# Sequence changes in a minibinder against a PIN domain-containing protein

The target is a PIN domain-containing protein from Cyanobacteriota.

Target sequence: MTISPSRIFFDTNVYIIGFATPESDEFRCLQWAGLGMKQSSLIEVVISEILLEEILRVAKRLRNKDWSGEIIDRIWQDFQVCYVLLDENELEIIENLGNIPREDAGVYLTAKTGKAQCFVSANYKLVKAIVEKTGEFECLTPEAFVNKYI

Starting binder sequence: RVLRMSSSSRRELLLYFRRRIRRLSKKAKKSGSGKMLSALEKAKRVLEAYENGDSEAKKLAEELAQIVKENFDSPELYVLAQAIKAFVLSA

Computed backbone of the complex, before any changes:
């Protein structure tokens, strides 16, 4: 009997792929966490200013502003949100350590500060880096998450 | 630091939102964006209404979020307005 996480972090790519492709494992992870449930899920989803800004920029670049706004609106509407305030000094420290790619420091720190039990990302190189270098929380690709918990 | 949309975190969130408004206002002054400054003044008004227990605070938060969504292309401002709206409406 596997005990499921109750507080989870999804990387930007999970939101982007999940909203673009309803048949994806990314979408299944989002549904499992509460997408479509209007905050009735027991799962808490960890987010931050940095994550939401990145989702907006990527989604707008890939499609348009309306689609990017839809993703953000759905996050607030559907999930039990754990909104994390990031310490700029901690962010600078992480960016300068070199353990995690600099471009991923903000999303990593979001998950860490929010005490996510599981970090989910389609970027398997980032997943491996977190597991190998920190060991602070479980890190899975969407496919691995579906296989283990869904 | 973990802040939930709950009453135990509200003072810290207010301080955070005010700090973000100040930072964006400095950027808007530097770039000469009167439109951005006007939106940020509206954000300050929403937080003031909330702090004062003004029954209009929720309406003002919704109006701010809609104005920002329709008239701006700034991820920072959009995220801020949405977070303020979620904060005020969860009261």
């Amino acid at each position: 009997m596997t005990i499921s996480p109750s507080r989870i972090f999804f990387d930007t790519n999970v939101y982007i792929i999940g909203f673009a492709t309803p048949e994806s494992d990314e979408f299944r992870c989002l549904q499992w966490a509460g997408l479509g449930m209007k905050q009735s899920s027991l799962i808490e989803v960890v987010i931050s200013e940095i994550l939401l800004e990145e989702i907006l920029r990527v989604a707008k670049r890939l499609r348009n502003k309306d689609w990017s706004g839809e993703i953000i609106d759905r996050i607030w509407q559907d999930f039990q949100v754990c909104y994390v305030l990031l310490d700029e000094n901690e962010l600078e420290i992480i960016e300068n350590l070199g353990n995690i790619p600099r471009e991923d420091a903000g999303v990593y720190l979001t998950a860490k500060t929010g005490k996510a039990q599981c970090f989910v990302s389609a970027n398997y190189k980032l997943v491996k880096a977190i597991v190998e270098k920190t060991g602070e929380f479980e890190c899975l690709t969407p496919e691995a998450f579906v296989n283990k918990y869904i | 630091r973990v802040l939930r949309m709950s009453s135990s975190s509200r003072r810290e969130l207010l301080l955070y939102f005010r700090r973000r408004i100040r930072r964006l206002s400095k950027k808007a002054k530097k770039s000469g964006s009167g439109k951005m400054l006007s939106a940020l003044e509206k954000a300050k008004r929403v937080l003031e209404a909330y702090e004062n227990g003004d029954s209009e605070a929720k309406k003002l938060a919704e109006e701010l979020a809609q104005i920002v969504k329709e008239n701006f292309d700034s991820p920072e401002l959009y995220v801020l307005a949405q977070a303020i709206k979620a904060f005020v409406l969860s009261a």

All structures and binding outcomes described here are computed predictions, not experimental measurements.

## p.Tyr16Lys/p.Val79His

The starting design is the first parent, meaning the best design so far. Its Tyr16, in helix 1, hydrogen-bonds to target Glu49 and rests against Leu85, while its Val79, in helix 4, contacts target Glu49, Leu52 and Glu53. With lysine and histidine in their places, the variant comes out far behind in the prediction. No reliable binding arrangement emerges, possibly because the larger, more polar histidine fits the valine site poorly.

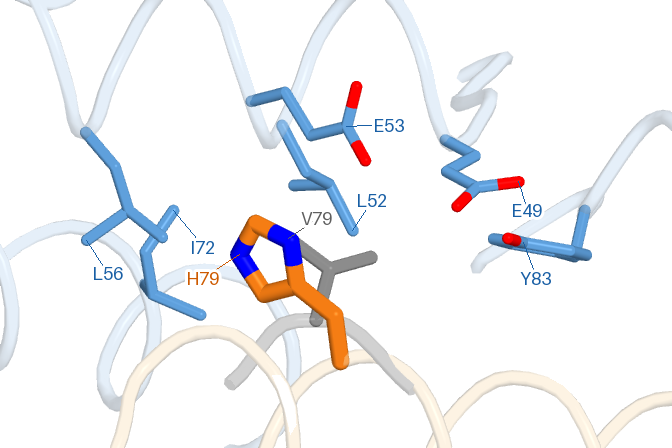
The p.Val79His site near target Glu49, Leu52 and Glu53, with the old side chain gray, the new one orange and target residues blue. In every panel, a dashed line is a polar contact in that particular model; some don't hold up in repeat predictions, and the text doesn't count them.

## p.Arg23Trp/p.Glu76Tyr

Aromatic residues replace binder Arg23 in helix 1, which forms a salt bridge with target Glu88, and binder Glu76 in helix 4, which lies near the similarly charged target Glu53. The prediction puts this variant far behind the parent. Tyr76 lies against target Glu53, but Trp23 finds no stable partner, and binder Arg20 also loses its bridge to Glu88. Losing both charge pairs may outweigh any relief of repulsion.

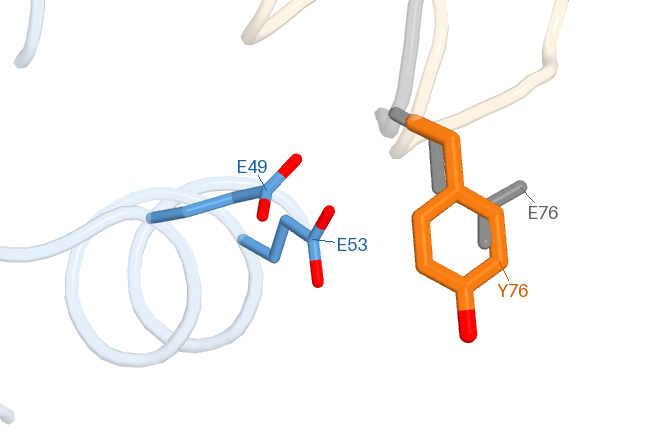
The p.Glu76Tyr change beside target Glu49 and Glu53.

## p.Leu3Asp/p.Arg23Met

Leu3, in the binder's N-terminal loop, contacts target Leu85, and binder Arg23 pairs with target Glu88. Changing them to aspartate and methionine leaves the variant far behind in the prediction. Its placement is too uncertain to assign contacts, though removing a hydrophobic contact and a salt bridge together is a plausible cause.

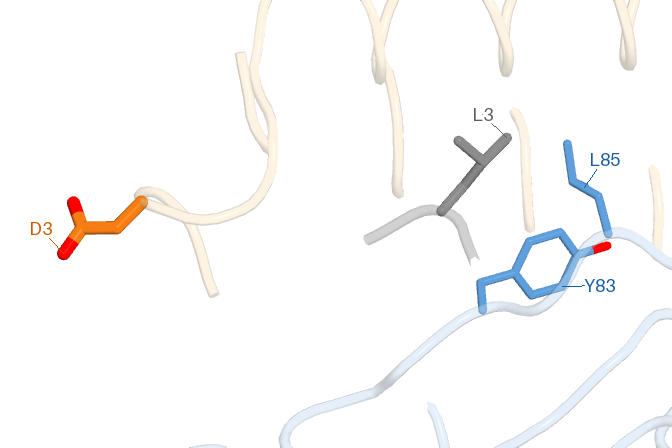
The p.Leu3Asp change near target Tyr83 and Leu85, with the variant superimposed on the parent's pose.

## p.Leu3Phe/p.Arg20His/p.Tyr78Phe

In the parent, Leu3 touches target Leu85, and Arg20 in helix 1 bridges target Glu49 and Glu88. Binder Tyr78, in helix 4, lies against target Leu56, Gly69 and Ile72 and hydrogen-bonds to target Asp73. The variant comes out behind. Phe3 moves to target Trp76 and Tyr83, His20 makes only a hydrogen bond to Glu49, and Phe78 keeps its packing but lacks the hydroxyl for bonding. The reduced polar contacts may account for the setback.

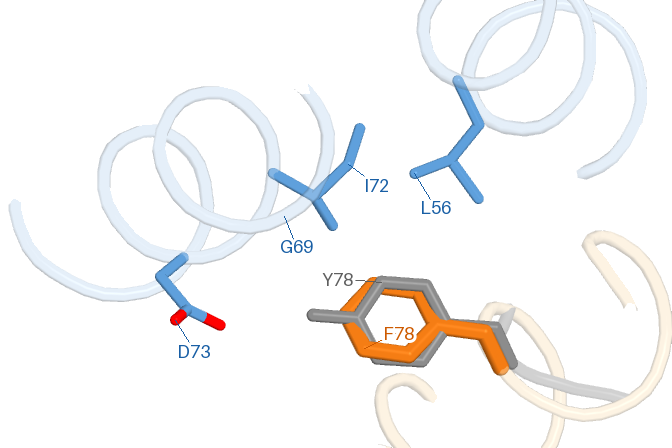
The p.Tyr78Phe change among target Leu56, Gly69, Ile72 and Asp73.

## p.Glu76Gln/p.Gln82Glu

These changes move a negative charge along binder helix 4, where Glu76 sits near target Glu53 and Gln82 grazes target Asp73 and Trp76. Variant and parent come out about level. Gln76 only brushes Glu53, while Glu82 approaches the acidic target Asp73, so one repulsion probably replaces another.

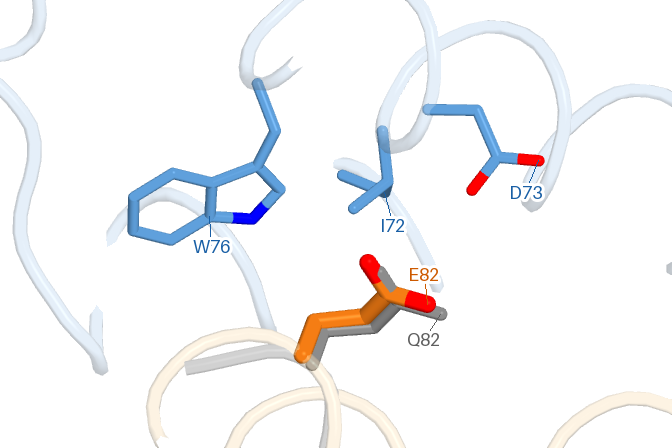
The p.Gln82Glu change with target Ile72, Asp73 and Trp76.

## p.Arg1His/p.Leu3Pro/p.Arg4Asp

In the binder's N-terminal loop, Arg1 skims target Val84, Leu85 and Thr113, and Leu3 contacts target Leu85. Binder Arg4 pairs with target Glu44 while lying near target Arg7. The triple change falls behind in the prediction. His1 and Asp4 make only glancing contact with target Gln80 and Val81, respectively, and Pro3 has no lasting contact, suggesting a less well anchored loop.

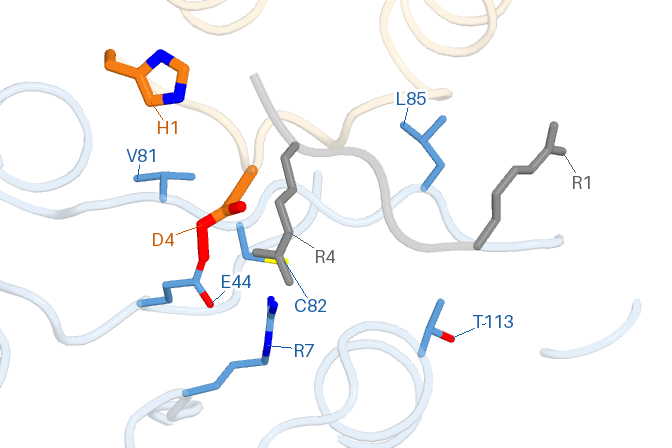
The p.Arg4Asp and p.Arg1His changes with target Arg7, Glu44, Val81, Leu85 and Thr113.

## p.Leu3Phe/p.Ala83Ile

Larger side chains replace binder Leu3, which contacts target Leu85, and binder Ala83 in helix 4, which scarcely reaches target Trp76 and Tyr83. This variant comes out behind the parent. Ile83 now meets both rings and Phe3 also contacts Tyr83, but binder Lys69 and Tyr78 lose their polar links to target Asp73. The added bulk may disturb the fit further along the interface.

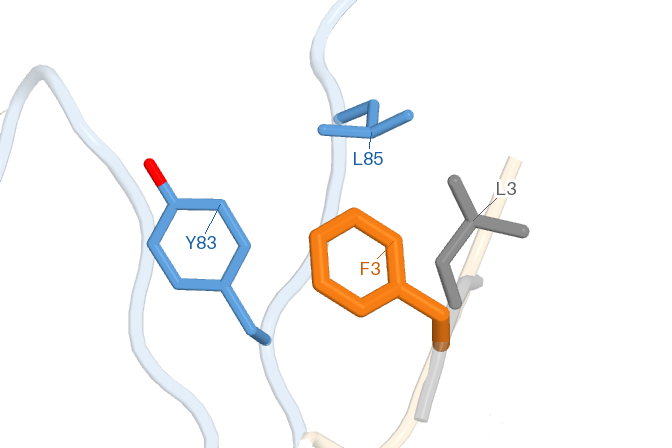
The p.Leu3Phe change beside target Tyr83 and Leu85.

## p.Glu70Arg/p.Tyr78Glu/p.Gln82Met

Binder Glu70, in helix 3, grazes target Lys65. Binder Tyr78 engages target Leu56, Gly69, Ile72 and Asp73, and binder Gln82 brushes target Asp73 and Trp76. The prediction places the variant roughly level with the parent, which is retained. Arg70 has no stable partner, Glu78 keeps the Leu56 contact and pairs with target Lys60, and Met82 covers target Ile72. These contacts may compensate for the missing ring.

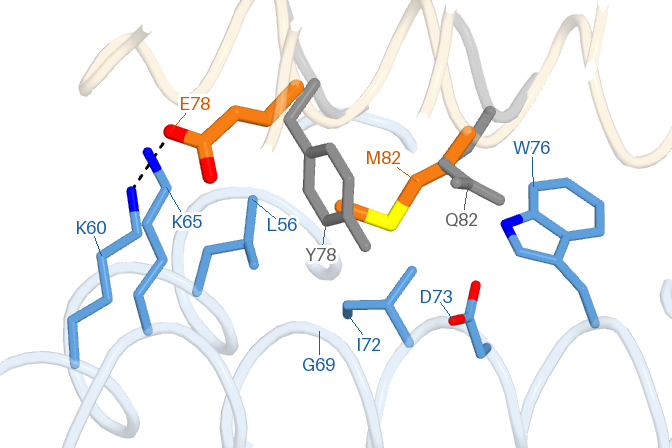
The p.Tyr78Glu and p.Gln82Met changes near target Leu56, Lys60, Ile72 and Asp73.

## p.Tyr16Trp/p.Glu76Leu

The parent's Tyr16 hydrogen-bonds to target Glu49 and touches Leu85, while its Glu76 lies near target Glu53. With tryptophan and leucine there, the design comes out behind. Trp16 touches the same two residues without the hydrogen bond, and Leu76 lies against target Glu49 and Glu53. Covering acidic groups with nonpolar surface may cost more than binder Arg4 gains from new backbone hydrogen bonds to target Val81 and Tyr83.

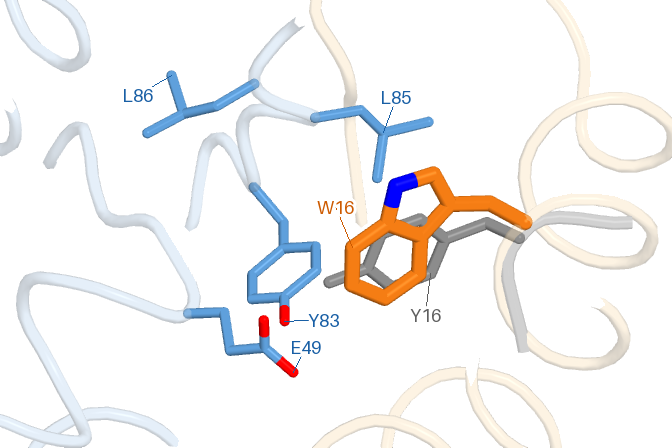
The p.Tyr16Trp change with target Glu49, Tyr83 and Leu85.

## p.Pro75Val/p.Gln82Ser

In binder helix 4, Pro75 rests on target Glu53, Leu56 and Arg57, and Gln82 lightly touches target Asp73 and Trp76. The variant comes out far ahead in the prediction and becomes the parent. Val75 keeps proline's partners, and Ser82 hydrogen-bonds to target Trp76. Binder Glu76 gains a salt bridge to target Arg57, while binder Asp73 switches its bridge from target Lys60 to Lys65 and adds a backbone hydrogen bond with Lys60. The short serine and branched valine may seat the helix better, but their contributions cannot be separated.

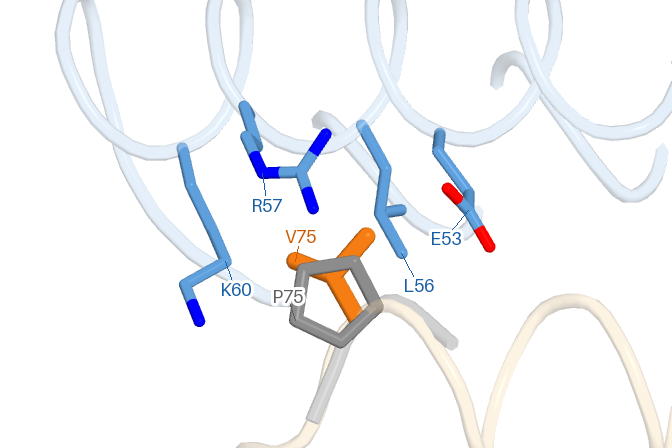
The p.Pro75Val change against target Glu53, Leu56, Arg57 and Lys60.

## p.Ser7Arg/p.Arg19Lys/p.Arg20Lys

In the new parent, loop residue Ser7 and helix 1 residue Arg19 have no persistent target contact, whereas Arg20 lies against target Glu49 and forms a salt bridge with it. The variant finishes about level and is not carried forward. Binder Arg7 and Lys19 remain unengaged, and Lys20 preserves the bridge, suggesting that either positive side chain serves here.

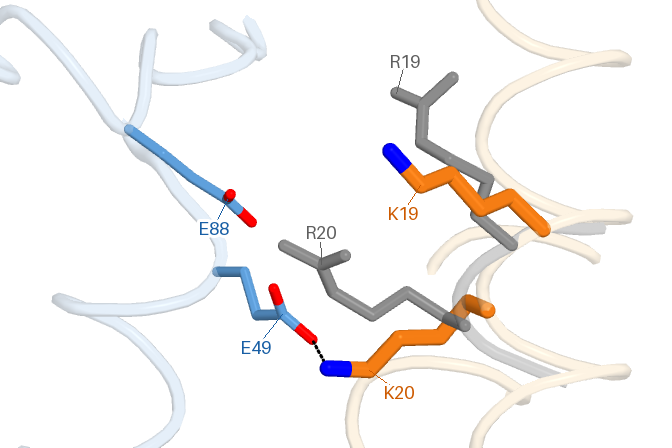
The p.Arg20Lys and p.Arg19Lys changes with target Glu49 and Glu88.

## p.Arg20Lys/p.Ala83Ile

Binder Arg20 pairs with target Glu49, and in this parent Ala83 sits against target Trp76 and Tyr83. Lysine and isoleucine together put the variant behind in the prediction. Both keep those partners, but salt bridges disappear between binder Lys69 and target Asp73 and between binder Glu76 and target Arg57. Since Lys20 is tolerated in the preceding variant, isoleucine's bulk in these surroundings is the likelier cause.

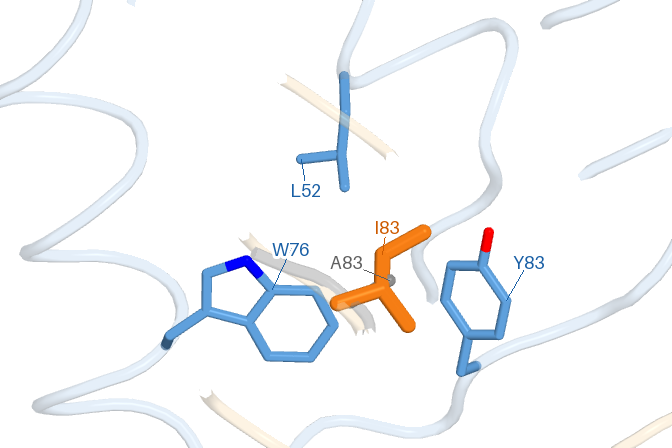
The p.Ala83Ile change near target Leu52, Trp76 and Tyr83.

## p.Leu13Met/p.Arg23Ser/p.Glu76Ile

Binder Leu13, in helix 1, contacts target Leu85, while binder Arg23 and Glu76 form salt bridges with target Glu88 and Arg57, respectively. The variant ends up far behind the parent. Met13 and Ser23 hold no stable contacts, and Ile76 only skims target Glu49 and Glu53. Losing two charge pairs and a hydrophobic contact probably explains the decline.

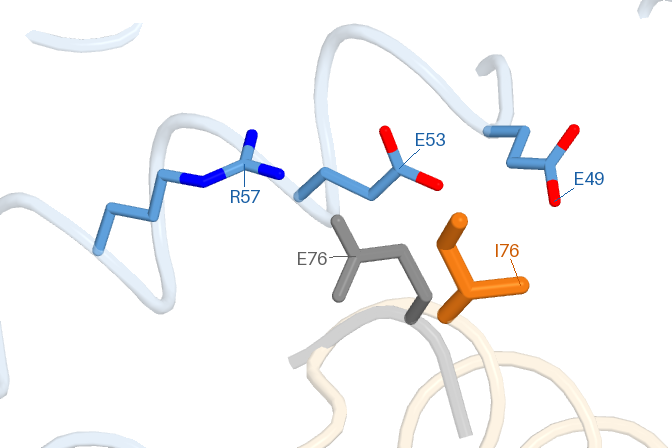
The p.Glu76Ile change with target Glu49, Glu53 and Arg57.

## p.Met5Phe/p.Tyr16Ala/p.Ala83Ile

Met5, in the N-terminal loop, has no lasting target contact in this parent. Binder Tyr16 engages target Glu49 and Leu85, and binder Ala83 touches target Trp76 and Tyr83. The variant comes out ahead in the prediction, and all three changes are carried forward.

Phe5 lies against target Trp76 and Tyr83 and makes a backbone-to-backbone hydrogen bond with the latter. Ile83 contacts both rings plus target Glu49 and Leu52, Ala16 retains the Leu85 contact, and binder Arg20 adds a bridge to target Glu53. Both earlier Ile83 variants keep Met5 and Tyr16 and fall behind, so Ala16 may make room for isoleucine, or Phe5 may complete a hydrophobic cluster with it.

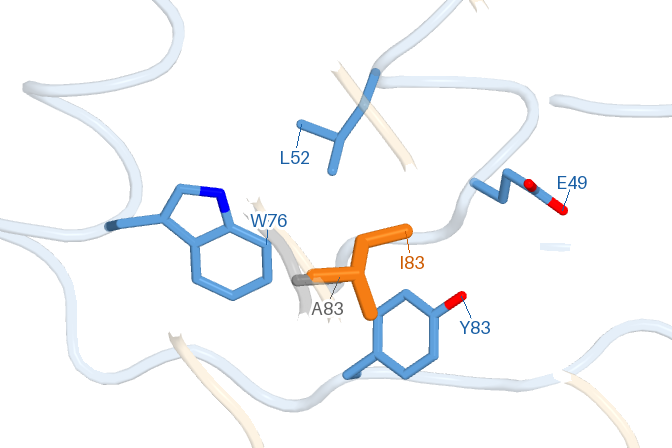
The p.Ala83Ile change among target Glu49, Leu52, Trp76 and Tyr83.

## p.Phe5Asn/p.Phe72Tyr/p.Ile83Met

The parent's Phe5 and Ile83 share target Trp76 and Tyr83, with Ile83 also reaching target Glu49 and Leu52. Binder loop residue Phe72 makes a backbone hydrogen bond to target Lys65. The prediction leaves this variant far behind. The binder shifts position, Asn5 disengages, and Met83 keeps only Glu49 and Trp76. Tyr72 preserves its bond, so disruption of the hydrophobic cluster is the likelier explanation.

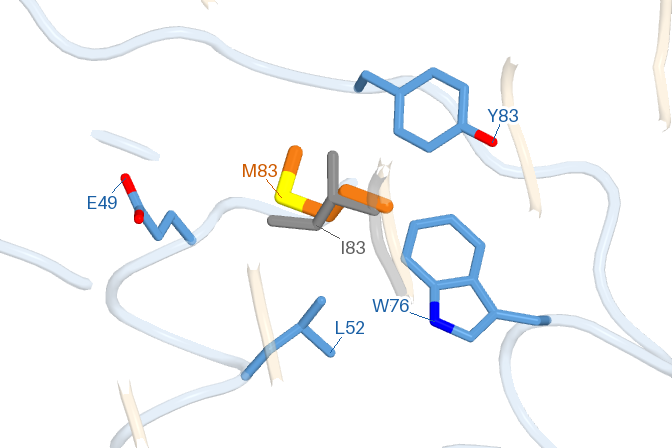
The p.Ile83Met change among target Glu49, Leu52, Trp76 and Tyr83.

## p.Phe72Gly/p.Asp73Asn/p.Glu76Gly

In the binder loop before helix 4, Phe72 and Asp73 make backbone hydrogen bonds to target Lys65 and Lys60, respectively. Binder Glu76 now only grazes target Glu53 and Arg57. The variant comes out far behind the parent. Both bonds vanish, the glycines make only marginal contact, and Asn73 has no stable partner. The glycines may loosen the loop and helix, while asparagine removes a negative charge near two target lysines.

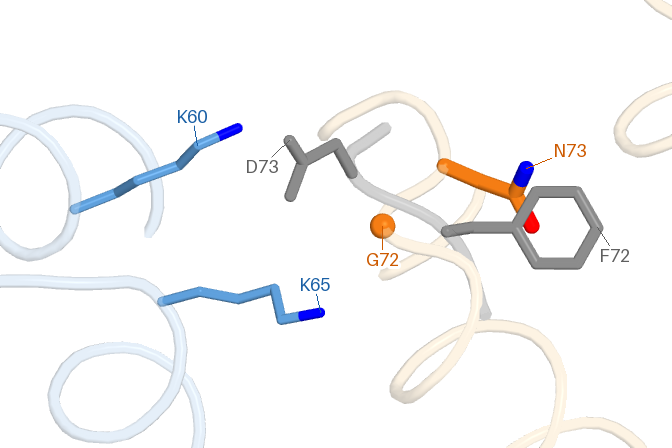
The p.Asp73Asn and p.Phe72Gly changes beside target Lys60 and Lys65.

## Final design and target preferences

The best design carries p.Met5Phe/p.Tyr16Ala/p.Pro75Val/p.Gln82Ser/p.Ala83Ile. It comes out far ahead of the starting binder in the prediction, with a confidently modelled interface.

Final binder sequence: RVLRFSSSSRRELLLAFRRRIRRLSKKAKKSGSGKMLSALEKAKRVLEAYENGDSEAKKLAEELAQIVKENFDSVELYVLASIIKAFVLSA

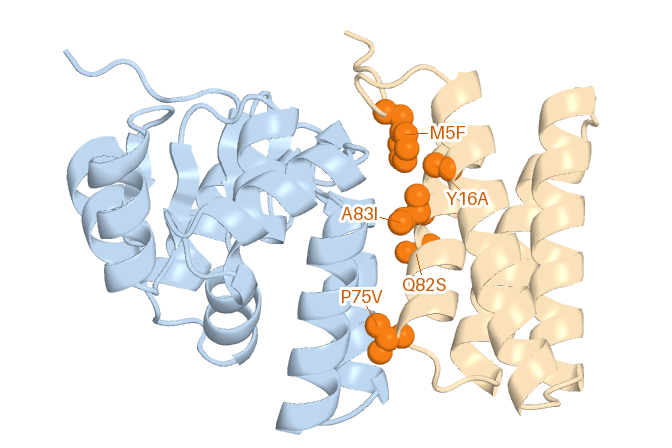
The final complex, with the target pale blue, the binder pale orange and side chains that differ from the start as orange spheres.

The predictions favor a largely hydrophobic face on binder helix 4, with Val75, Tyr78 and Val79 covering target Leu52, Leu56 and Ile72. Around target Trp76 and Tyr83, they favor an aromatic residue at binder position 5, a small hydrogen-bonding one at 82 and isoleucine at 83, the last only in combination with Phe5 and Ala16. Binder Leu13 and Ala16 supply nonpolar contacts to target Leu85.

Around this core, the favored binder offers arginine or lysine at position 20 for target Glu49, Arg23 for target Glu88 and Lys69 for target Asp73. It also preserves the backbone hydrogen bonds from its positions 72 and 73 to target Lys65 and Lys60.

The predictions argue against replacing binder Arg23 or Leu3, putting large hydrophobic residues at binder position 76, introducing glycines around the start of helix 4, or making positions 5 and 79 polar. Every variant combines several changes, so these preferences for individual positions remain inferences.